# Redesigning a minibinder against SgrAlc control protein

The target is SgrAlc control protein modular protein, from Betaproteobacteria.

Target sequence: MSPRPVVLPPAVADALTRRFGRAVREVREARGWSQEVLAERAELNRSYLGEVERGGAMPSLATVAKLAFALDLPTSHLLARCEAGSALLADPGRAAGWPASEQASA

Starting binder sequence: SKLSKKDIKANELFDKFKKELGVSDEQAAALTAFIMGADGPDYDQDYEILKEVYKNDPDFRKRLFKQ

Predicted starting complex, target first:
Amino acid sequence: MSPRPVVLPPAVADALTRRFGRAVREVREARGWSQEVLAERAELNRSYLGEVERGGAMPSLATVAKLAFALDLPTSHLLARCEAGSALLADPGRAAGWPASEQASA
Amino acid sequence: SKLSKKDIKANELFDKFKKELGVSDEQAAALTAFIMGADGPDYDQDYEILKEVYKNDPDFRKRLFKQ
Repeated sequence: MSPRPVVLPPAVADALTRRFGRAVREVREARGWSQEVLAERAELNRSYLGEVERGGAMPSLATVAKLAFALDLPTSHLLARCEAGSALLADPGRAAGWPASEQASA
Repeated sequence: SKLSKKDIKANELFDKFKKELGVSDEQAAALTAFIMGADGPDYDQDYEILKEVYKNDPDFRKRLFKQ
């Protein structure tokens, strides 16, 4: 029979998305760049970048890598600024959709 | 009933993380959730990016899993 669906709990997803957007905005502002400048350097739509910074969308890792390159950071450093690992691993809500952790919570 | 396409992909990624990175079930679940929760449909590309970052950056491994 099918394993349980693998889904990110909404609260964890929202927190991750907001943290990533904040991290991008903070680094961009530290460089003194407008959203237009960063979007151009990262080859992204400016409106989409604005949505990302406001916590309205979580970009793919390919897009994260483009942002990191544009910001002159290793991809790992940009991801670490949003505390992705801590939020995903230390948060009990993370367990809701995964085989081992979700089963334990039941 | 049957798994959705998204569920099938998530199980595939979970297994790949376990097999190719040797991480725990908890770690594999977290990495898979990160990819599956993001915008964009190229999960295989995202997997390769995250694998490369994980393998090549010891500080990332520490920060990711609070080492």

Every complex described here is modeled, and every binding outcome is a prediction drawn from those models rather than a measurement.

## Step 1: R63M

Binder R63, in helix 4, rests against target A80. With methionine there, the design is less likely to bind, by the model, so the starting design remains the running best. The variant cannot be placed reliably on the target. Methionine keeps a long side chain but loses the charge, which may matter at this position.

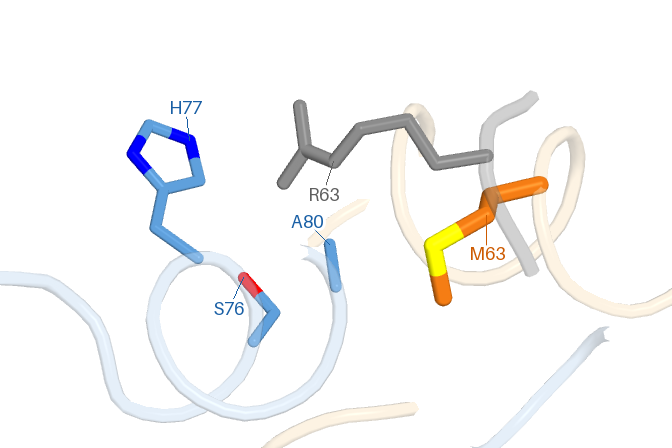
R63M near target S76, H77 and A80, with the old side chain in gray, the new one in orange and target residues in blue. These views use one predicted model apiece and draw its polar contacts as dashes; some don't hold up in repeat predictions, and the text doesn't count them.

## Step 2: F34S + D57F

Binder F34, in helix 2, sits among target L16, M58, L61, L79, A84 and L88, while loop residue D57 hydrogen-bonds to target S76. The model rates the pair less likely to bind, and it is dropped. No dependable complex emerges. Serine would leave a largely hydrophobic pocket unfilled, and phenylalanine cannot make the side-chain hydrogen bond, so either could be responsible.

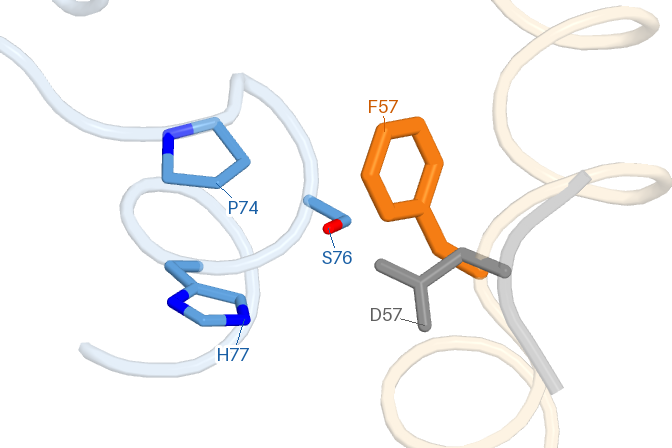
D57F, laid onto the earlier design's pose, beside target P74, S76 and H77.

## Step 3: A33M + Q45V

Binder A33, in helix 2, only grazes target L8, and Q45, in helix 3, touches target A62. The predicted likelihood of binding hardly changes, and neither replacement is kept.

M33 reaches target L8 and L88, but V45 has no lasting contact. The binder also shifts: its F34 trades target L61 and L88 for C82, and its D46 loses contact with target S60. Gains and losses may simply cancel.

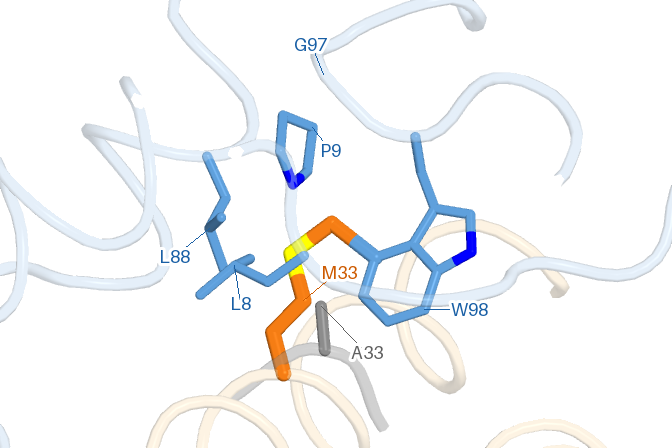
A33M with target L8, P9, L88 and W98.

## Step 4: L3N + I35M

Binder L3, in the opening loop, touches target P3, and I35, in helix 2, meets target L61. This variant is less likely to bind, by the model, and is set aside. Its position on the target is uncertain. Asparagine makes a nonpolar contact polar, and methionine is more flexible than isoleucine, but their effects cannot be separated.

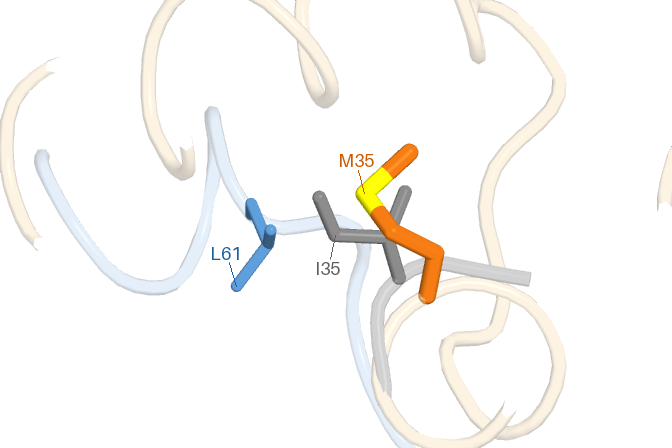
I35M next to target L61.

## Step 5: L3H + D57Q

These replacements alter binder L3, against target P3, and binder D57, the hydrogen-bond partner of target S76. Binding becomes less likely in the model, so the running best stands. With no trustworthy pose, the cause is open. Glutamine can hydrogen-bond but is longer than aspartate and uncharged, while histidine is more polar than leucine.

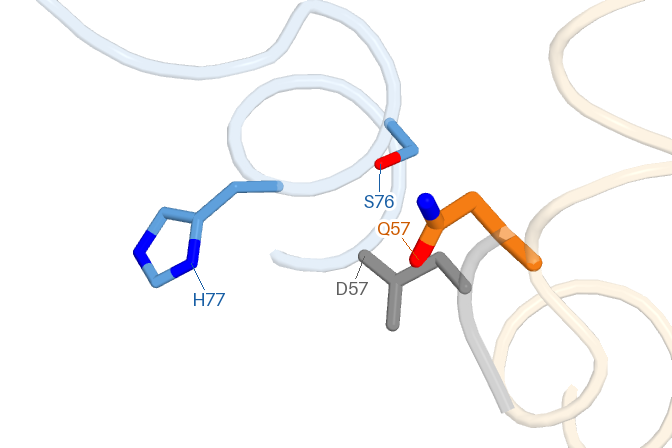
D57Q beside target S76 and H77.

## Step 6: L3V + D46L

Binder L3 contacts target P3. Binder D46, in helix 3, lies against target S60 and L61 and hydrogen-bonds to the backbone of L61 and A62. By the model, the variant is less likely to bind, and it goes no further.

No clear arrangement is predicted. Aspartate suits exposed backbone NH groups at the start of a helix, which leucine cannot satisfy. That is a plausible cost, although the shorter valine may contribute.

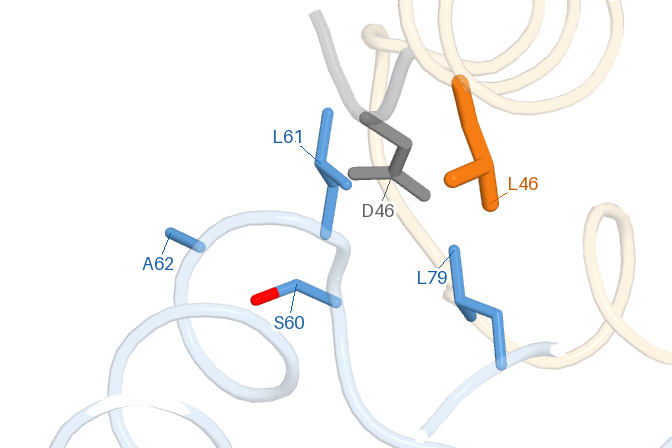
D46L with target S60, L61, A62 and L79.

## Step 7: A30E

Binder A30, in helix 2, nestles against target L88 and L89. Glutamate leaves the design less likely to bind, by the model, and is not kept. The complex is no longer well defined. Pressing a charge against leucines probably costs it its surrounding water without offering a polar partner in return.

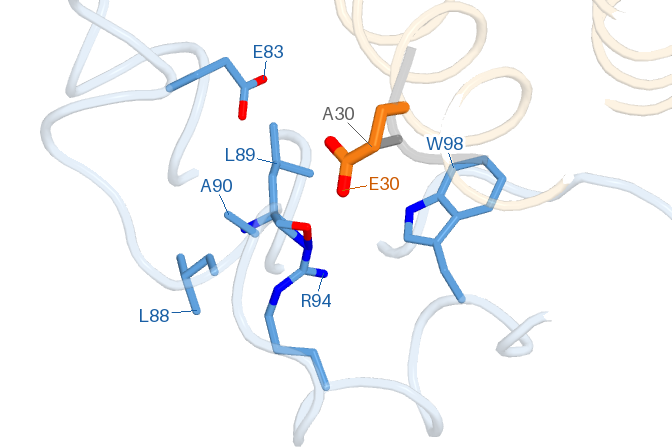
A30E near target E83, L88, L89 and R94.

## Step 8: E26Y + D39Y

Binder E26, in helix 2, has no persistent target contact. Loop residue D39 hydrogen-bonds to target Y48, touches M58, and forms backbone hydrogen bonds with M58 and S60. The model finds the double replacement less likely to bind, leaving the running best unchanged. It settles on no firm pose. A bulky ring at 39 could disturb this close polar fit, though Y26 cannot be cleared.

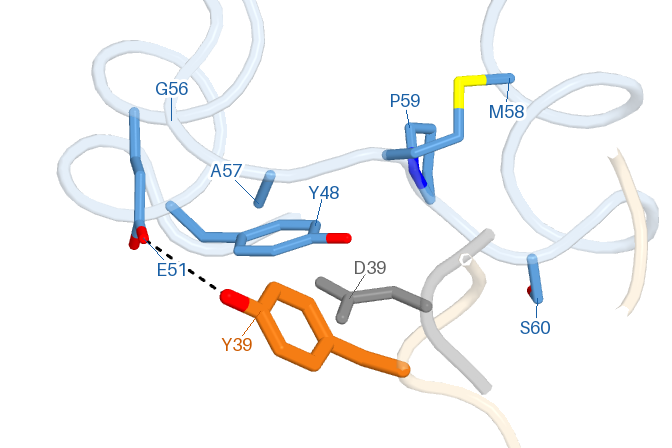
D39Y among target Y48, M58, P59 and S60.

## Step 9: D7E + A33F

Binder D7, in helix 1, touches target P5, and binder A33 lightly brushes target L8. Together the replacements make binding less likely, by the model, and both are discarded. The variant's placement is unreliable. A rigid ring at 33 may fit less easily than the flexible methionine of step 3, but this pairing cannot establish that.

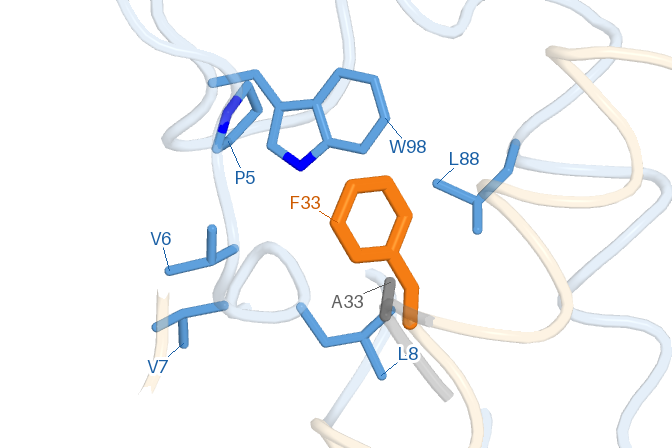
A33F near target V6, L8, L88 and W98.

## Step 10: A29E + I35A

In binder helix 2, A29 lies against target W98 and I35 against target L61. The resulting design is less likely to bind in the model and is not carried forward. No convincing complex forms. Both replacements plausibly erode nonpolar contact, one by putting a charge beside an aromatic ring and the other by shortening a side chain.

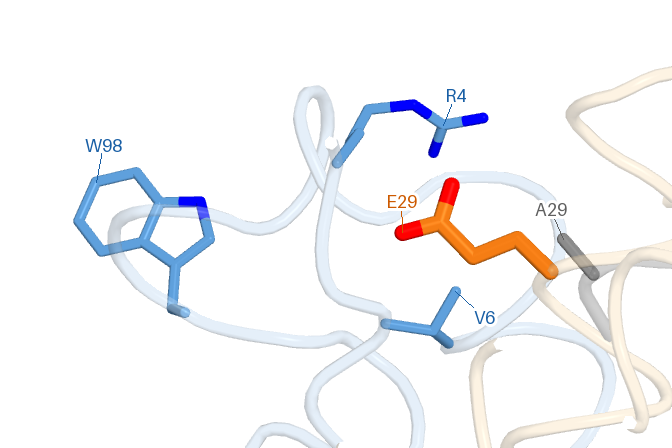
A29E with target R4, V6 and W98.

## Step 11: A30L + L64F

Binder A30 contacts target L88 and L89, and binder L64, in helix 4, contacts target G85. This pair is far more likely to bind, by the model, and becomes the running best.

L30 lies against target A84 and L88. F64 meets target L79 and A84, and its backbone hydrogen-bonds with A84 and G85. Some contacts lapse: binder F34 with target L88, binder Q45 with target A62, and binder F65 with target L89. The larger hydrophobic side chains probably fill this nonpolar region more fully, though neither can take the credit alone.

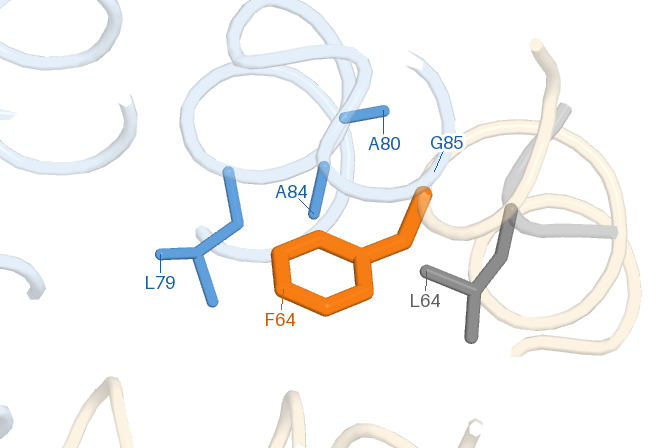
L64F against target L79, A80, A84 and G85.

## Step 12: G40E

Binder G40, in the loop after helix 2, makes no regular contact with the target. With glutamate, the model judges the design more likely to bind, and G40E joins the running best.

E40 itself only skims target S60. Nearby, binder A38 gains contact with S60 as binder D46 loses it, and binder D39 gains contact with target M58 and a hydrogen bond to its backbone. The benefit may be indirect, with the loss of a flexible glycine steadying the loop.

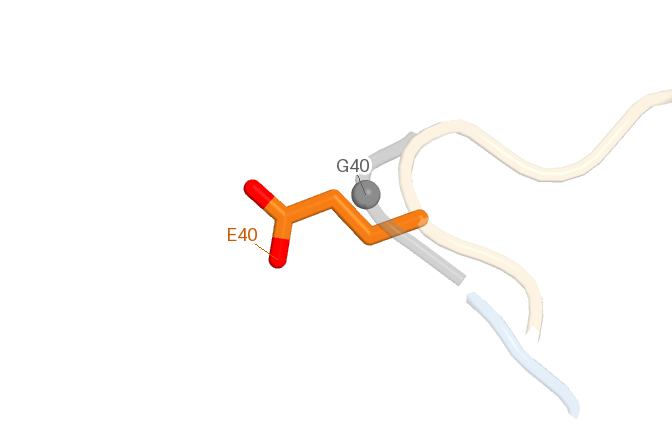
G40E, with no target residue close enough to be drawn.

## Step 13: D7E

In the running best, binder D7 has no consistent target contact. Lengthening it to glutamate leaves the design about as likely to bind, by the model, so aspartate stays. E7 keeps the charge and likewise finds no partner. This casts suspicion on A33F in step 9, although the surrounding design has since changed.

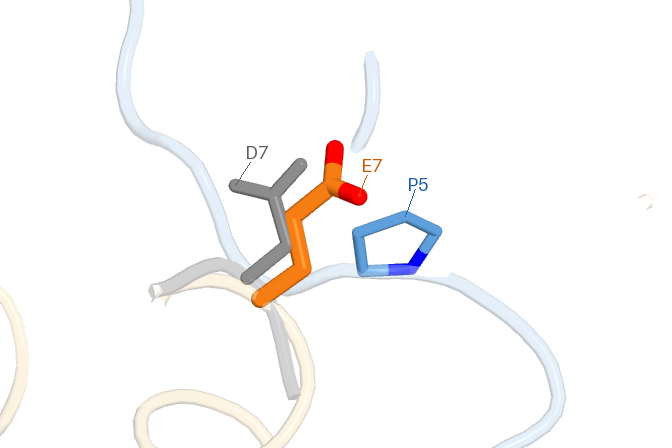
D7E near target P5.

## Step 14: L30Y + P41N

Binder L30 now touches target L16, A84 and L88, while loop residue P41 just grazes target S60. The variant is far less likely to bind, by the model, and is abandoned. It has no well-supported pose. Tyrosine may be too large or too polar for the leucine's space, and removing proline may loosen the loop.

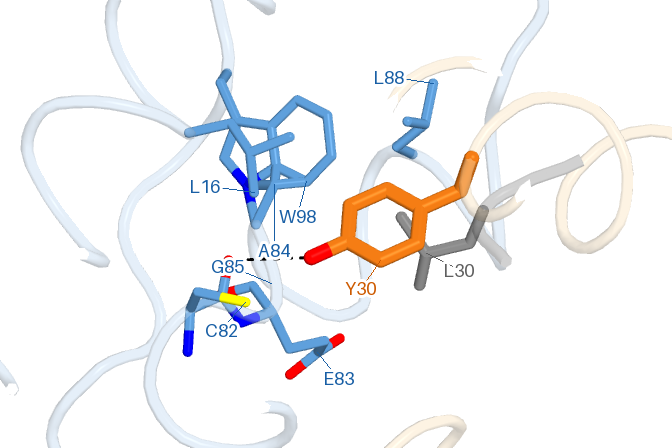
L30Y among target L16, C82, A84 and L88.

## Step 15: E40Q

Binder E40 has only a glancing contact with target S60. Glutamine makes little difference to the predicted likelihood of binding, and E40 is retained.

Q40 skims S60 in the same way, while binder D39 loses the contacts with target M58 that it gained in step 12. Neither those contacts nor the negative charge seems essential, which fits the idea that replacing glycine is what helps.

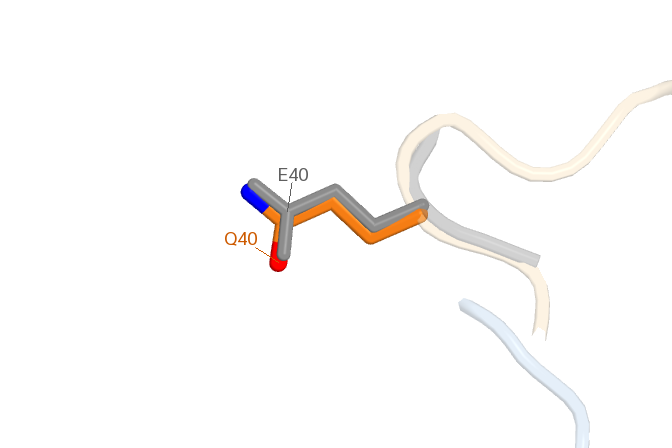
E40Q, with no target residue near enough to be shown.

## Step 16: D39N + F60L

Binder D39 hydrogen-bonds to target Y48 and the M58 backbone, and touches A57 and M58. Binder F60, in helix 4, rests on target L79 and A80. Binding is far less likely in the model, so the running best holds.

The variant cannot be positioned with any certainty. Both replacements look conservative, yet asparagine removes a charge and leucine removes an aromatic face. Either loss could matter.

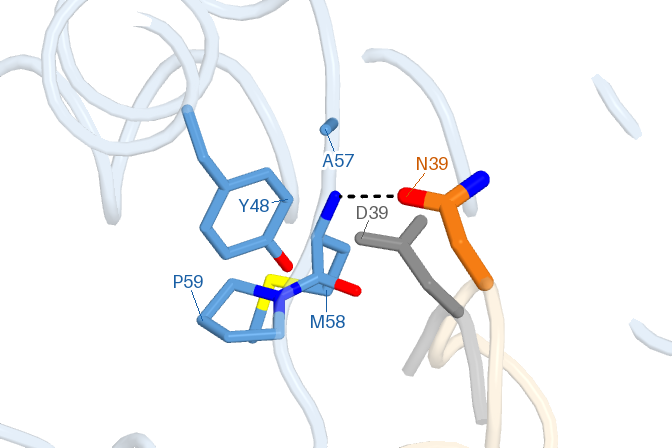
D39N with target Y48, A57, M58 and P59.

## Step 17: N11E + F64Q

Binder N11, in helix 1, hydrogen-bonds to the backbone of target R4 and V6 and touches P5 and V6. Binder F64 contacts target C82 and A84, with backbone hydrogen bonds to A84 and G85. The model makes this design far less likely to bind, and it is dropped.

No reliable pose remains. Asparagine can both donate and accept hydrogen bonds, whereas charged glutamate only accepts them, and glutamine gives up the nonpolar ring at 64. Both are plausible causes.

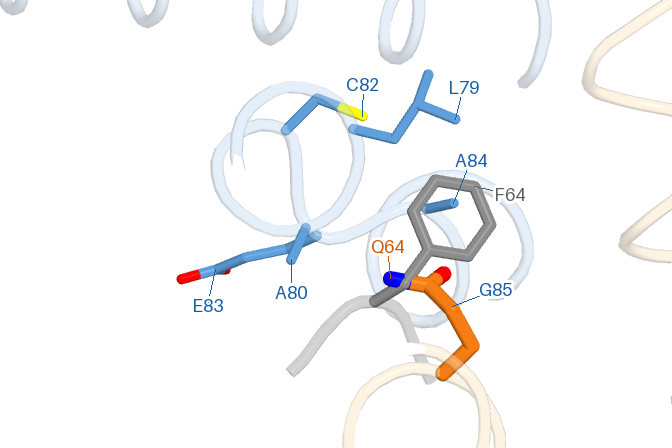
F64Q near target L79, C82, A84 and G85.

## Step 18: G37K + V53A

Binder G37, in helix 2, is in faint contact with target M58, and V53, in helix 3, touches target T75 and S76. By the model, the new design is far more likely to bind, and both replacements enter the running best.

K37 lies along target A13 and M58 and forms a salt bridge with D14, while A53 touches only S76. Binder D7, D46 and L50 pick up target P5, S60 and L61, respectively, and binder F14, L30 and A38 lose target P99, L16 and S60.

Lysine suits a site with nonpolar surface for its stem and an acid for its tip. The smaller alanine may also let helix 3 settle closer, so the credit cannot be divided.

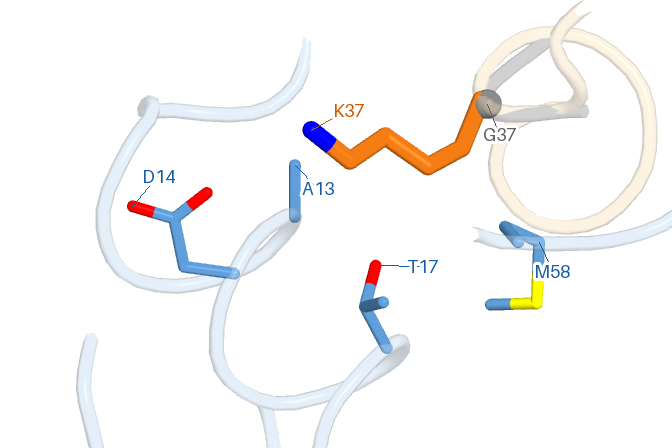
G37K with target A13, D14, T17 and M58.

## Step 19: D25E + L30I

In binder helix 2, D25 has no stable target contact, and L30 touches target A84 and L88. This pair is less likely to bind, by the model, and is not adopted. E25 brushes target W98, and I30 keeps the leucine's partners, so the contacts do not explain the decline. Isoleucine's branching near the backbone may suit the helix less well.

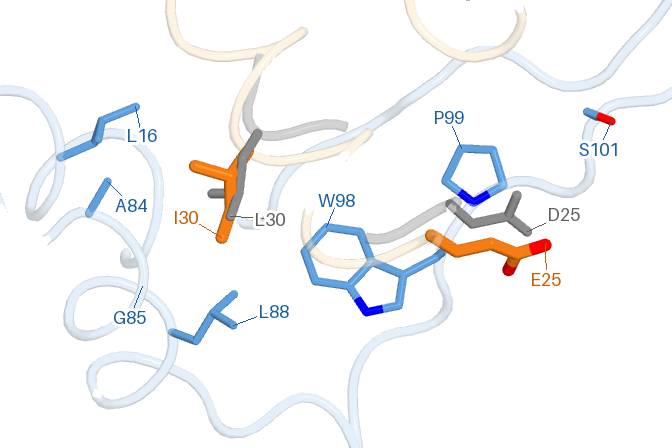
L30I and D25E near target L16, A84, L88 and W98.

## The overall best design

The best design comes from step 18 and carries A30L + G37K + G40E + V53A + L64F. It is far more likely to bind than the starting design, by the model, and its interface is predicted with confidence.

Final binder sequence: SKLSKKDIKANELFDKFKKELGVSDEQAALLTAFIMKADEPDYDQDYEILKEAYKNDPDFRKRFFKQ

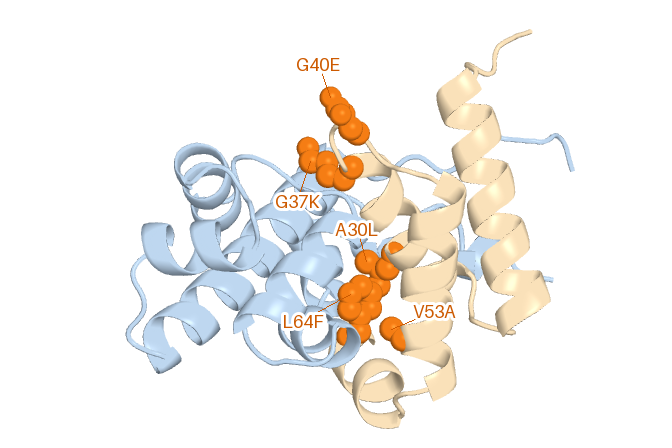
The whole final complex, with the target in pale blue, the binder in pale orange and side chains that differ from the start as orange spheres.

## What this target wants from a binder

The predictions favor a hydrophobic center. Binder F34 sits among target F20, M58, L61, L79 and C82, with binder I49 and L50 also covering L61. Leucine at binder 30 meets target A84 and L88, and phenylalanines at binder 60 and 64 cover target L79 and A80.

Around that center, they favor matched polar groups: binder N11 for the backbone of target R4 and V6, binder D46 for the backbone of target L61 and A62, and binder D57 for target S76 and H77. Lysine at binder 37 pairs with target D14, and binder R63 with target E83. The favored design also keeps D39 beside target M58, has a small residue at 53, and uses glutamate at 40, where glutamine does about as well.

The predictions disfavor glutamate at binder 30, methionine at 63 and a return to glycine at 40, each supported by a single-replacement comparison. Evidence from paired replacements is less certain, but argues against shrinking F34 or F60, making 64 polar, putting tyrosine or isoleucine at 30, or disturbing N11, D39, D46 and D57.